A minibinder against a bacterial NifU domain

The target was the C-terminal domain of a bacterial NifU-type protein, from a family involved in iron-sulfur cluster assembly.

Target sequence: MKEQVLAALEKVRPSLQADGGDIELVSVEADGVVKVRLRGACGSCPMSTMTLKMGVEKILKQEVPGVKEVVAVA

Starting binder, 92 residues: SNERLIRRYRDLLPEEDQADFESTARTFARMLERNGVVDITDDDMDEGEDTFEEDLEEHVEDEEEVRRWRRIARVFLRFLRALLRRLRRRHQ

Predicted complex (target, then binder):
Amino acid sequence: MKEQVLAALEKVRPSLQADGGDIELVSVEADGVVKVRLRGACGSCPMSTMTLKMGVEKILKQEVPGVKEVVAVA
Amino acid sequence: SNERLIRRYRDLLPEEDQADFESTARTFARMLERNGVVDITDDDMDEGEDTFEEDLEEHVEDEEEVRRWRRIARVFLRFLRALLRRLRRRHQ
């Protein structure tokens, strides 16, 4: 699962990088929770929650069976 | 292009809020187009909004800043619905 999650995140990264942000994988939990860290401009903005829950999470669920949720950590 | 749509919804916000809106809107439009995402549902939006409210309550103590981010988020959700309609038409 981790390799599949990493591959899916690479599909997301260019869009974040275009606006000065980035995303880093922290862990893939056994229950399907994927923990990520938002970097740069994305990491300090409350609107990053919208990007994460409706953009990133949507894409990961489409690409990787077993992903249940994507959450940001500090 | 999506830039015209972004400007339309940006203009609904006070000038000091516009950059924060534009940054998120541009990232979203780019991400959804690149990945062919056209199926963000009302349930997805409700979940996103609920998580946003929880994070806002947890990390932002200034009531004026809370009101500011809620205002930005409200306009963003309206923009997102318009963006999805545009993307679905092009996907056909």

The site comprised two helical stretches of the target, Lys11 to Asp19 and Pro46 to Glu63, and the loop from Gly43 to Cys45. All structures were modeled, so every effect on binding is a prediction, not a measurement. Each mutant was compared with the working design, the best binder to that point. Below, mutated residues belong to the binder and the residues they touched to the target.

The first mutant combined F28H and I40Y. Phe28 had rested against Met50, Thr51, Met54 and Gly55, and Ile40 against Met54. Computed binding went down. Both new residues hydrogen-bonded to the Met54 backbone, but histidine lost Met50 and Gly55, and the polar bonds may not have repaid the lost packing.

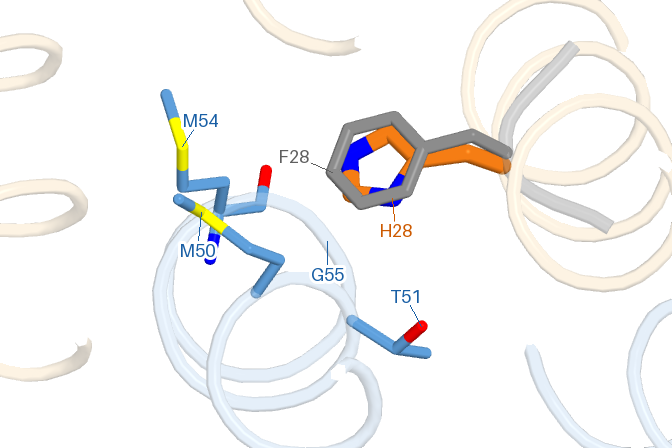
F28H beside target Met50, Thr51, Met54 and Gly55, with the old side chain gray, the new one orange and the target blue. Only one of the repeated predictions is pictured each time, with dashes for its possible hydrogen bonds; the text follows the consensus of the predictions, so the two can differ.

A73K lengthened a helix 4 alanine that touched Met47. Computed binding stayed about level. Lysine only grazed Met47 and Met50, suggesting that the alanine's contact mattered little.

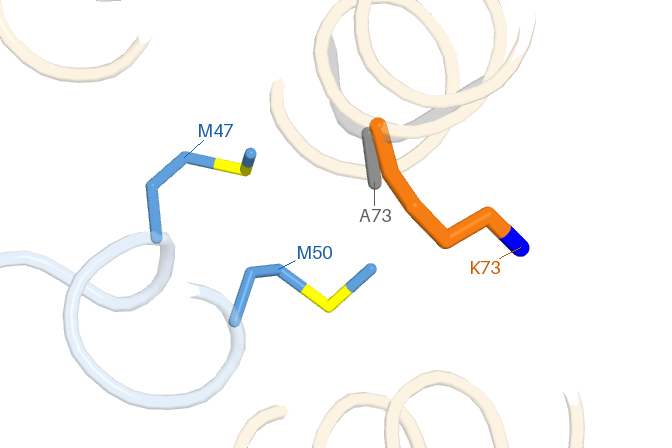
A73K with target Met47 and Met50.

D39E was paired with W69N. The backbone of Asp39 had hydrogen-bonded to Lys58, while Trp69 covered Cys45, Pro46 and Met47. Computed binding fell steeply. The mutant could not be placed reliably on the target, so its contacts are unknown, though losing the large indole is a plausible cause.

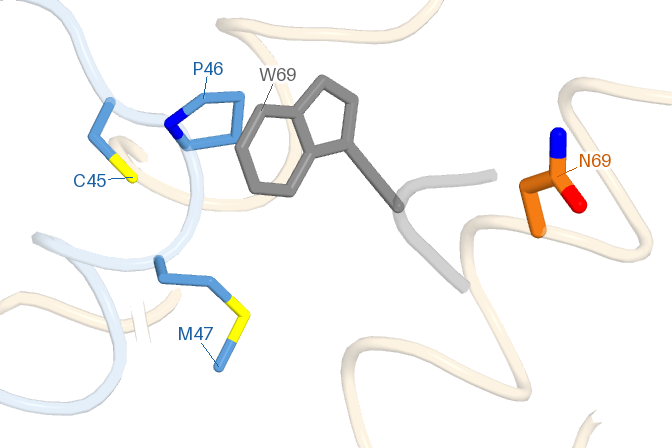
W69N, laid onto the earlier design's pose, with target Cys45, Pro46 and Met47.

R30L replaced an arginine that lay against Ser15 and Ala18 and formed a salt bridge with Asp19. There was little change in computed binding. Leucine kept only Ser15, while binder Ser23 picked up a hydrogen bond to Asp19. The salt bridge appeared dispensable.

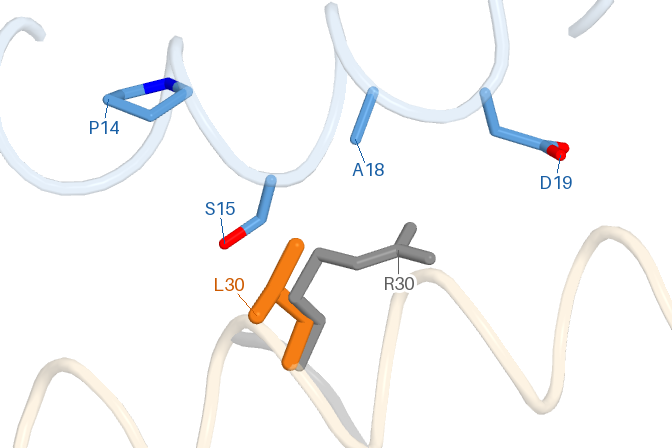
R30L with target Pro14, Ser15, Ala18 and Asp19.

T27D was tested together with A73K. Thr27 had touched Leu16 and hydrogen-bonded to Asp19, and Ala73 had touched Met47. Computed binding held roughly steady. Aspartate sat near the like-charged Asp19, and lysine met Met50. New packing by binder Phe76 may have offset the repulsion.

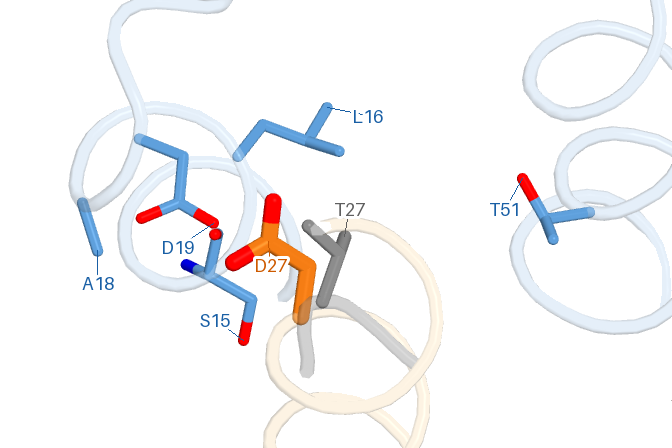
T27D with target Ser15, Leu16, Ala18, Asp19 and Thr51.

R26T and M31P both altered helix 2. Arg26 had only brushed Asp19, while Met31 reached between the target helices to Val12, Ser15, Leu16, Gly55, Val56 and Ile59. Computed binding dropped sharply. Threonine stayed marginal, and proline retained just Val12 and Ser15, probably underfilling the pocket and straining its own helix.

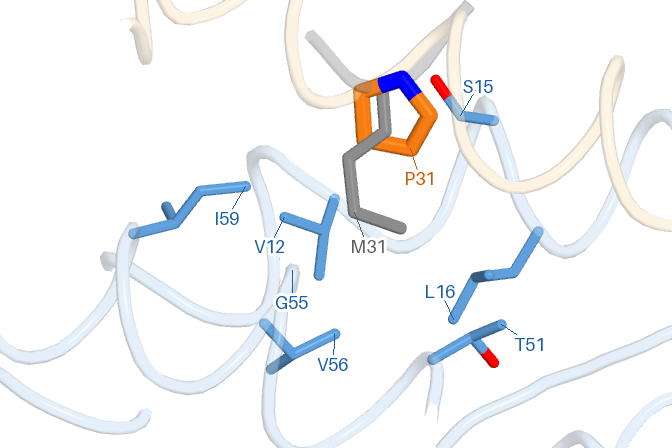
M31P with target Val12, Ser15, Leu16, Gly55 and Ile59, among others.

D55Y changed a helix 3 aspartate that hydrogen-bonded to Thr49. Computed binding went up, and this mutant became the working design. Tyrosine lay against Pro46 and Thr49 and hydrogen-bonded to the Ser44 backbone. A ring with a polar tip seemed well suited to a proline surface beside exposed loop backbone.

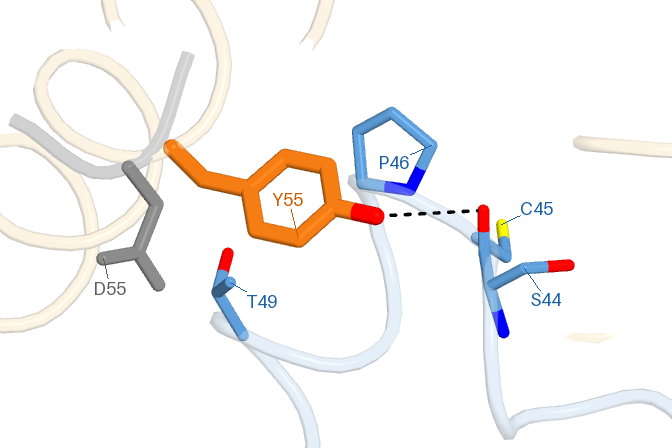
D55Y with target Ser44, Cys45, Pro46 and Thr49.

F28T and M31L replaced the phenylalanine on the Met50 to Gly55 stretch and the methionine between the target helices. The pair raised computed binding and was carried forward. Thr28 hydrogen-bonded to target Thr51, and Leu31 fitted against Val12, Ser15 and Ile59. Leucine, being less flexible than methionine, may have cost less to order, but neither mutation was tested alone.

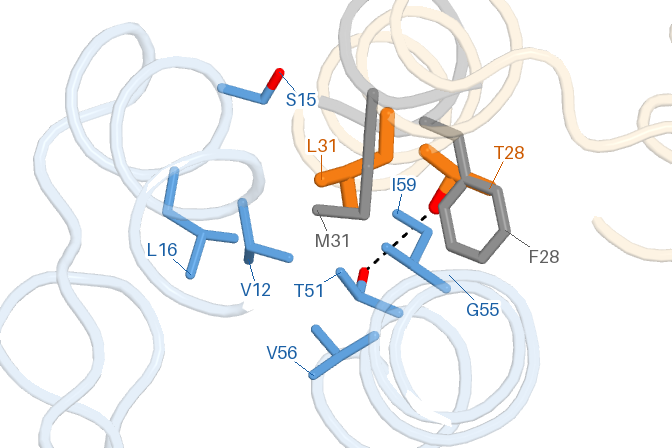
M31L and F28T with target Val12, Ser15, Thr51 and Ile59, among others.

L31R came with L77V. Leu31 had contacted Val12, Ser15 and Ile59, and Leu77 had contacted Met50. The result was a large fall in computed binding. Valine kept Met50, but arginine held only Val12, and binder Thr28 lost its hydrogen bond. A charge in a largely nonpolar pocket was the likelier cause.

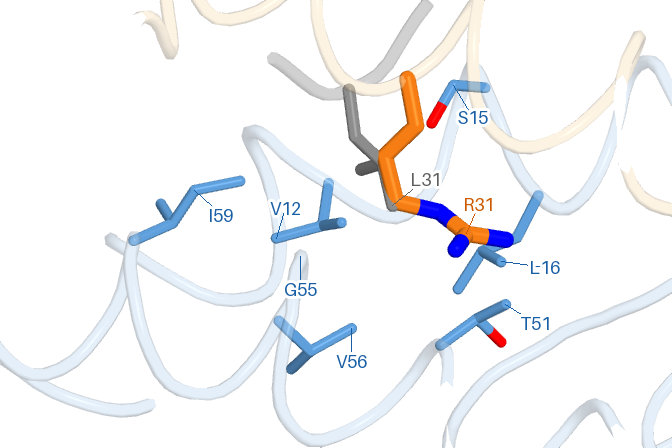
L31R with target Val12, Ser15 and Ile59, among others.

G48I and F52M lay a turn apart in helix 3. Gly48 had scarcely reached Met50, Lys53 and Met54, while Phe52 sat on Pro46, Met47 and Met50. Computed binding went far down. Isoleucine met Met50 and Met54, but Met52 kept only Pro46. Crowding at 48, loss of the ring at 52, or both could have been responsible.

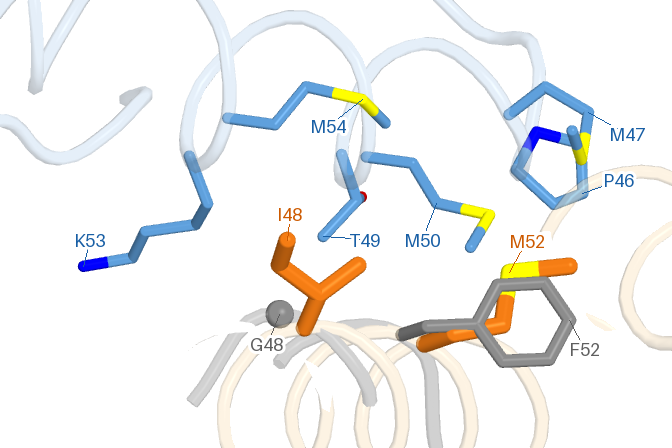
F52M and G48I with target Pro46, Met47, Thr49, Met50, Lys53 and Met54.

N35D was combined with F52L. Asn35 had touched Ile59 and made a backbone hydrogen bond to Gln62, and Phe52 had covered Pro46, Met47 and Met50. Computed binding declined. Aspartate brought negative charge near Glu63 and leucine gave up Met47, either of which could have hurt.

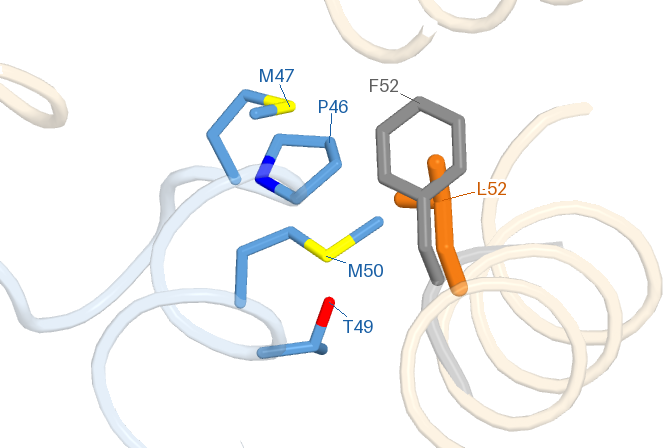
F52L with target Pro46, Met47, Thr49 and Met50.

N35F and A73E replaced the asparagine beside Ile59 and Gln62 and the alanine on Met47. With these, computed binding rose, giving a new working design. Phenylalanine spread over Lys11, Val12, Ile59 and Glu63 and kept the backbone bond to Gln62, while glutamate touched Met50. The ring's broader packing was the likelier benefit, although it was not isolated.

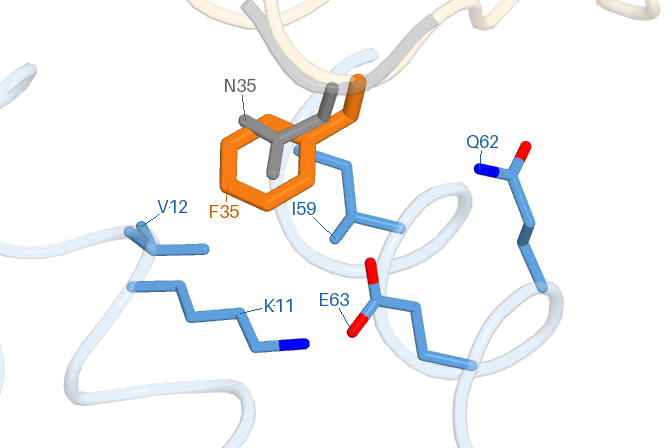
N35F with target Lys11, Val12, Ile59, Gln62 and Glu63.

T51A was paired with W69L. Binder Thr51 had touched Thr49 and Lys53, and Trp69 had spanned Cys45 to Met47. Computed binding went down. Alanine kept only Lys53 and leucine only Pro46, while binder Tyr55 lost its bond to Ser44. The smaller residues apparently loosened the packing around the target loop.

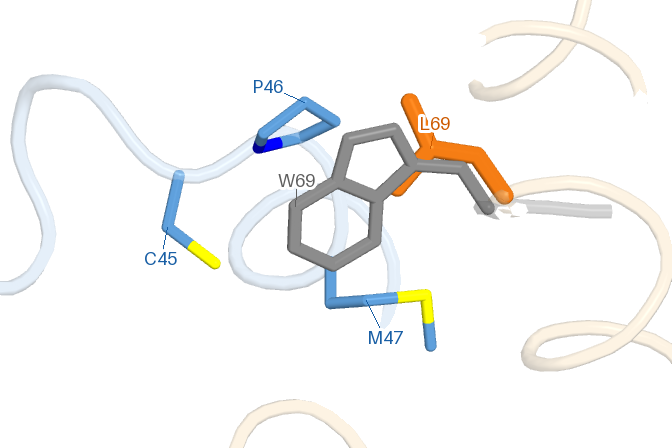
W69L with target Cys45, Pro46 and Met47.

R26K and F52Q changed the arginine at the fringe of Asp19 and the ring on Pro46, Met47 and Met50. A decrease in computed binding followed. Lysine remained peripheral, and glutamine reached only Met50, so a polar amide was probably a poor match for this nonpolar patch.

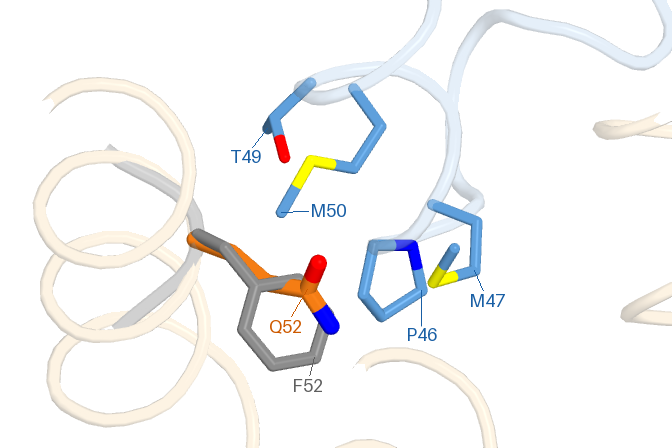
F52Q with target Pro46, Met47, Thr49 and Met50.

L31H put an imidazole where leucine had met Val12, Ser15 and Ile59. This single mutation lowered computed binding greatly. Histidine lost Ile59, and the hydrogen bond from binder Thr28 to target Thr51 disappeared. A flat, polar ring seemed to fit the pocket badly.

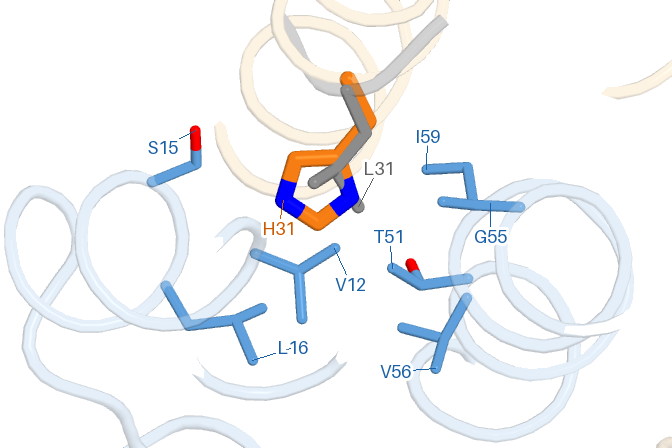
L31H with target Val12, Ser15 and Ile59, among others.

L31S shortened the same leucine. Computed binding fell a long way. Serine hydrogen-bonded to Ser15 and touched Gly55 but left Val12 and Ile59, suggesting that a polar bond could not replace nonpolar bulk here.

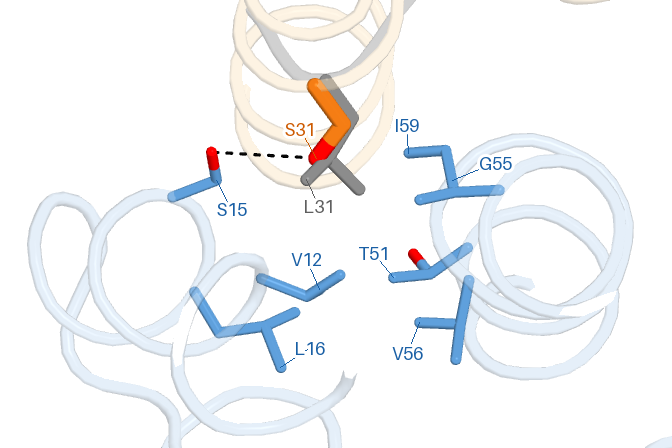
L31S with target Val12, Ser15, Gly55 and Ile59, among others.

L31A and F35Y altered that leucine and the neighboring ring, which shared Val12 and Ile59. Computed binding was much reduced. Tyrosine preserved the ring's packing, though not the backbone bond to Gln62, while alanine hardly reached Ser15 or Ile59. An underfilled pocket was the probable cause.

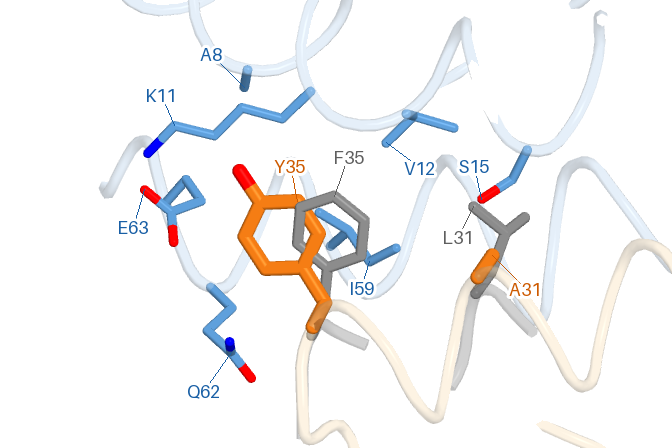
F35Y and L31A with target Lys11, Val12, Ser15, Ile59 and Glu63, among others.

D44Y came with F76R. Asp44 had formed a salt bridge with Lys58, and Phe76 had lain on Met47 and Met50. Computed binding plunged. Tyrosine hydrogen-bonded to Glu57 and the Lys53 backbone, and arginine to the Met47 backbone. These gains do not explain the result, but the lost salt bridge or a charge buried among methionines might.

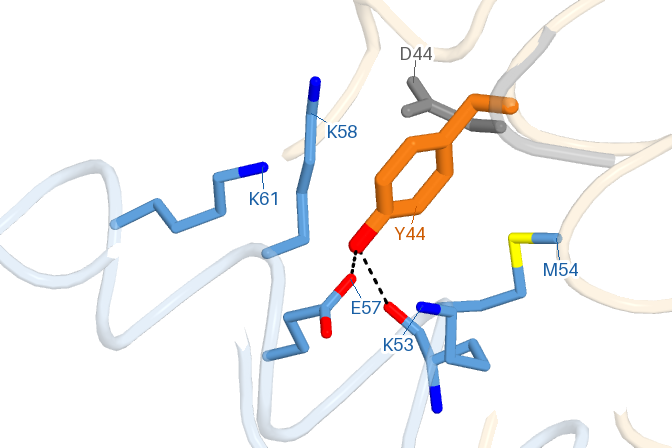
D44Y with target Lys53, Met54, Glu57, Lys58 and Lys61.

R30K was combined with G48D. Arg30 had bonded to Asp19 and the Ser15 backbone, and Gly48 had sat just clear of Met50, Lys53 and Met54. Computed binding went down heavily. Lysine kept only the salt bridge, while aspartate pressed on Lys53 and Met54 near the like-charged Glu57. Since position 30 had earlier tolerated leucine, the aspartate was the stronger suspect.

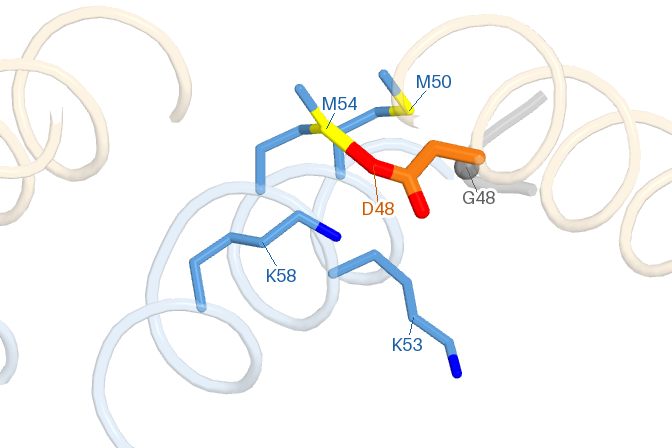
G48D with target Met50, Lys53, Met54 and Lys58.

The best design overall carried F28T, M31L, N35F, D55Y and A73E. Its computed binding was far above that of the starting binder, and its interface was modeled with confidence.

Final sequence: SNERLIRRYRDLLPEEDQADFESTARTTARLLERFGVVDITDDDMDEGEDTFEEYLEEHVEDEEEVRRWRRIERVFLRFLRALLRRLRRRHQ

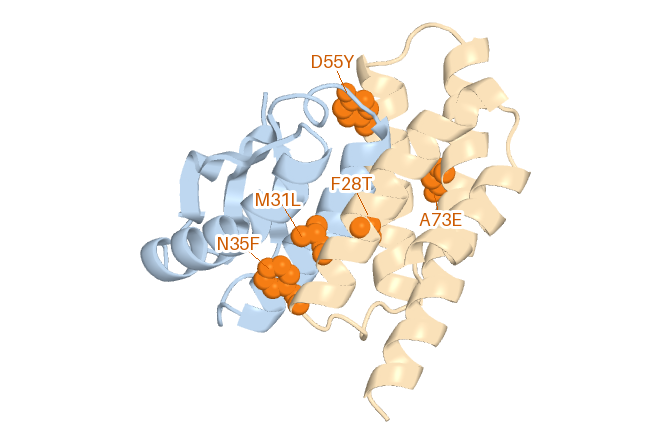
The final complex, with the target pale blue, the binder pale orange and the side chains that differ from the start as orange spheres.

The predictions favored a binder that covered two largely nonpolar regions. At target Val12 and Ile59, they favored leucine at binder position 31, a phenylalanine ring at 35 and, alongside them, threonine at 28 bonding to target Thr51. Around target Pro46, Met47 and Met50, they favored the aromatic residues Phe52, Trp69 and Phe76, although these were changed only in double mutants, together with Tyr55 reaching the Ser44 backbone. Binder positions 27, 30 and 73 appeared more permissive.

The predictions argued most directly against small or polar residues at position 31. With less certainty, they also disfavored proline or arginine there, any side chain in place of Gly48, loss of the salt bridge from binder Asp44 to target Lys58, and added negative charge near target Glu57 or Glu63.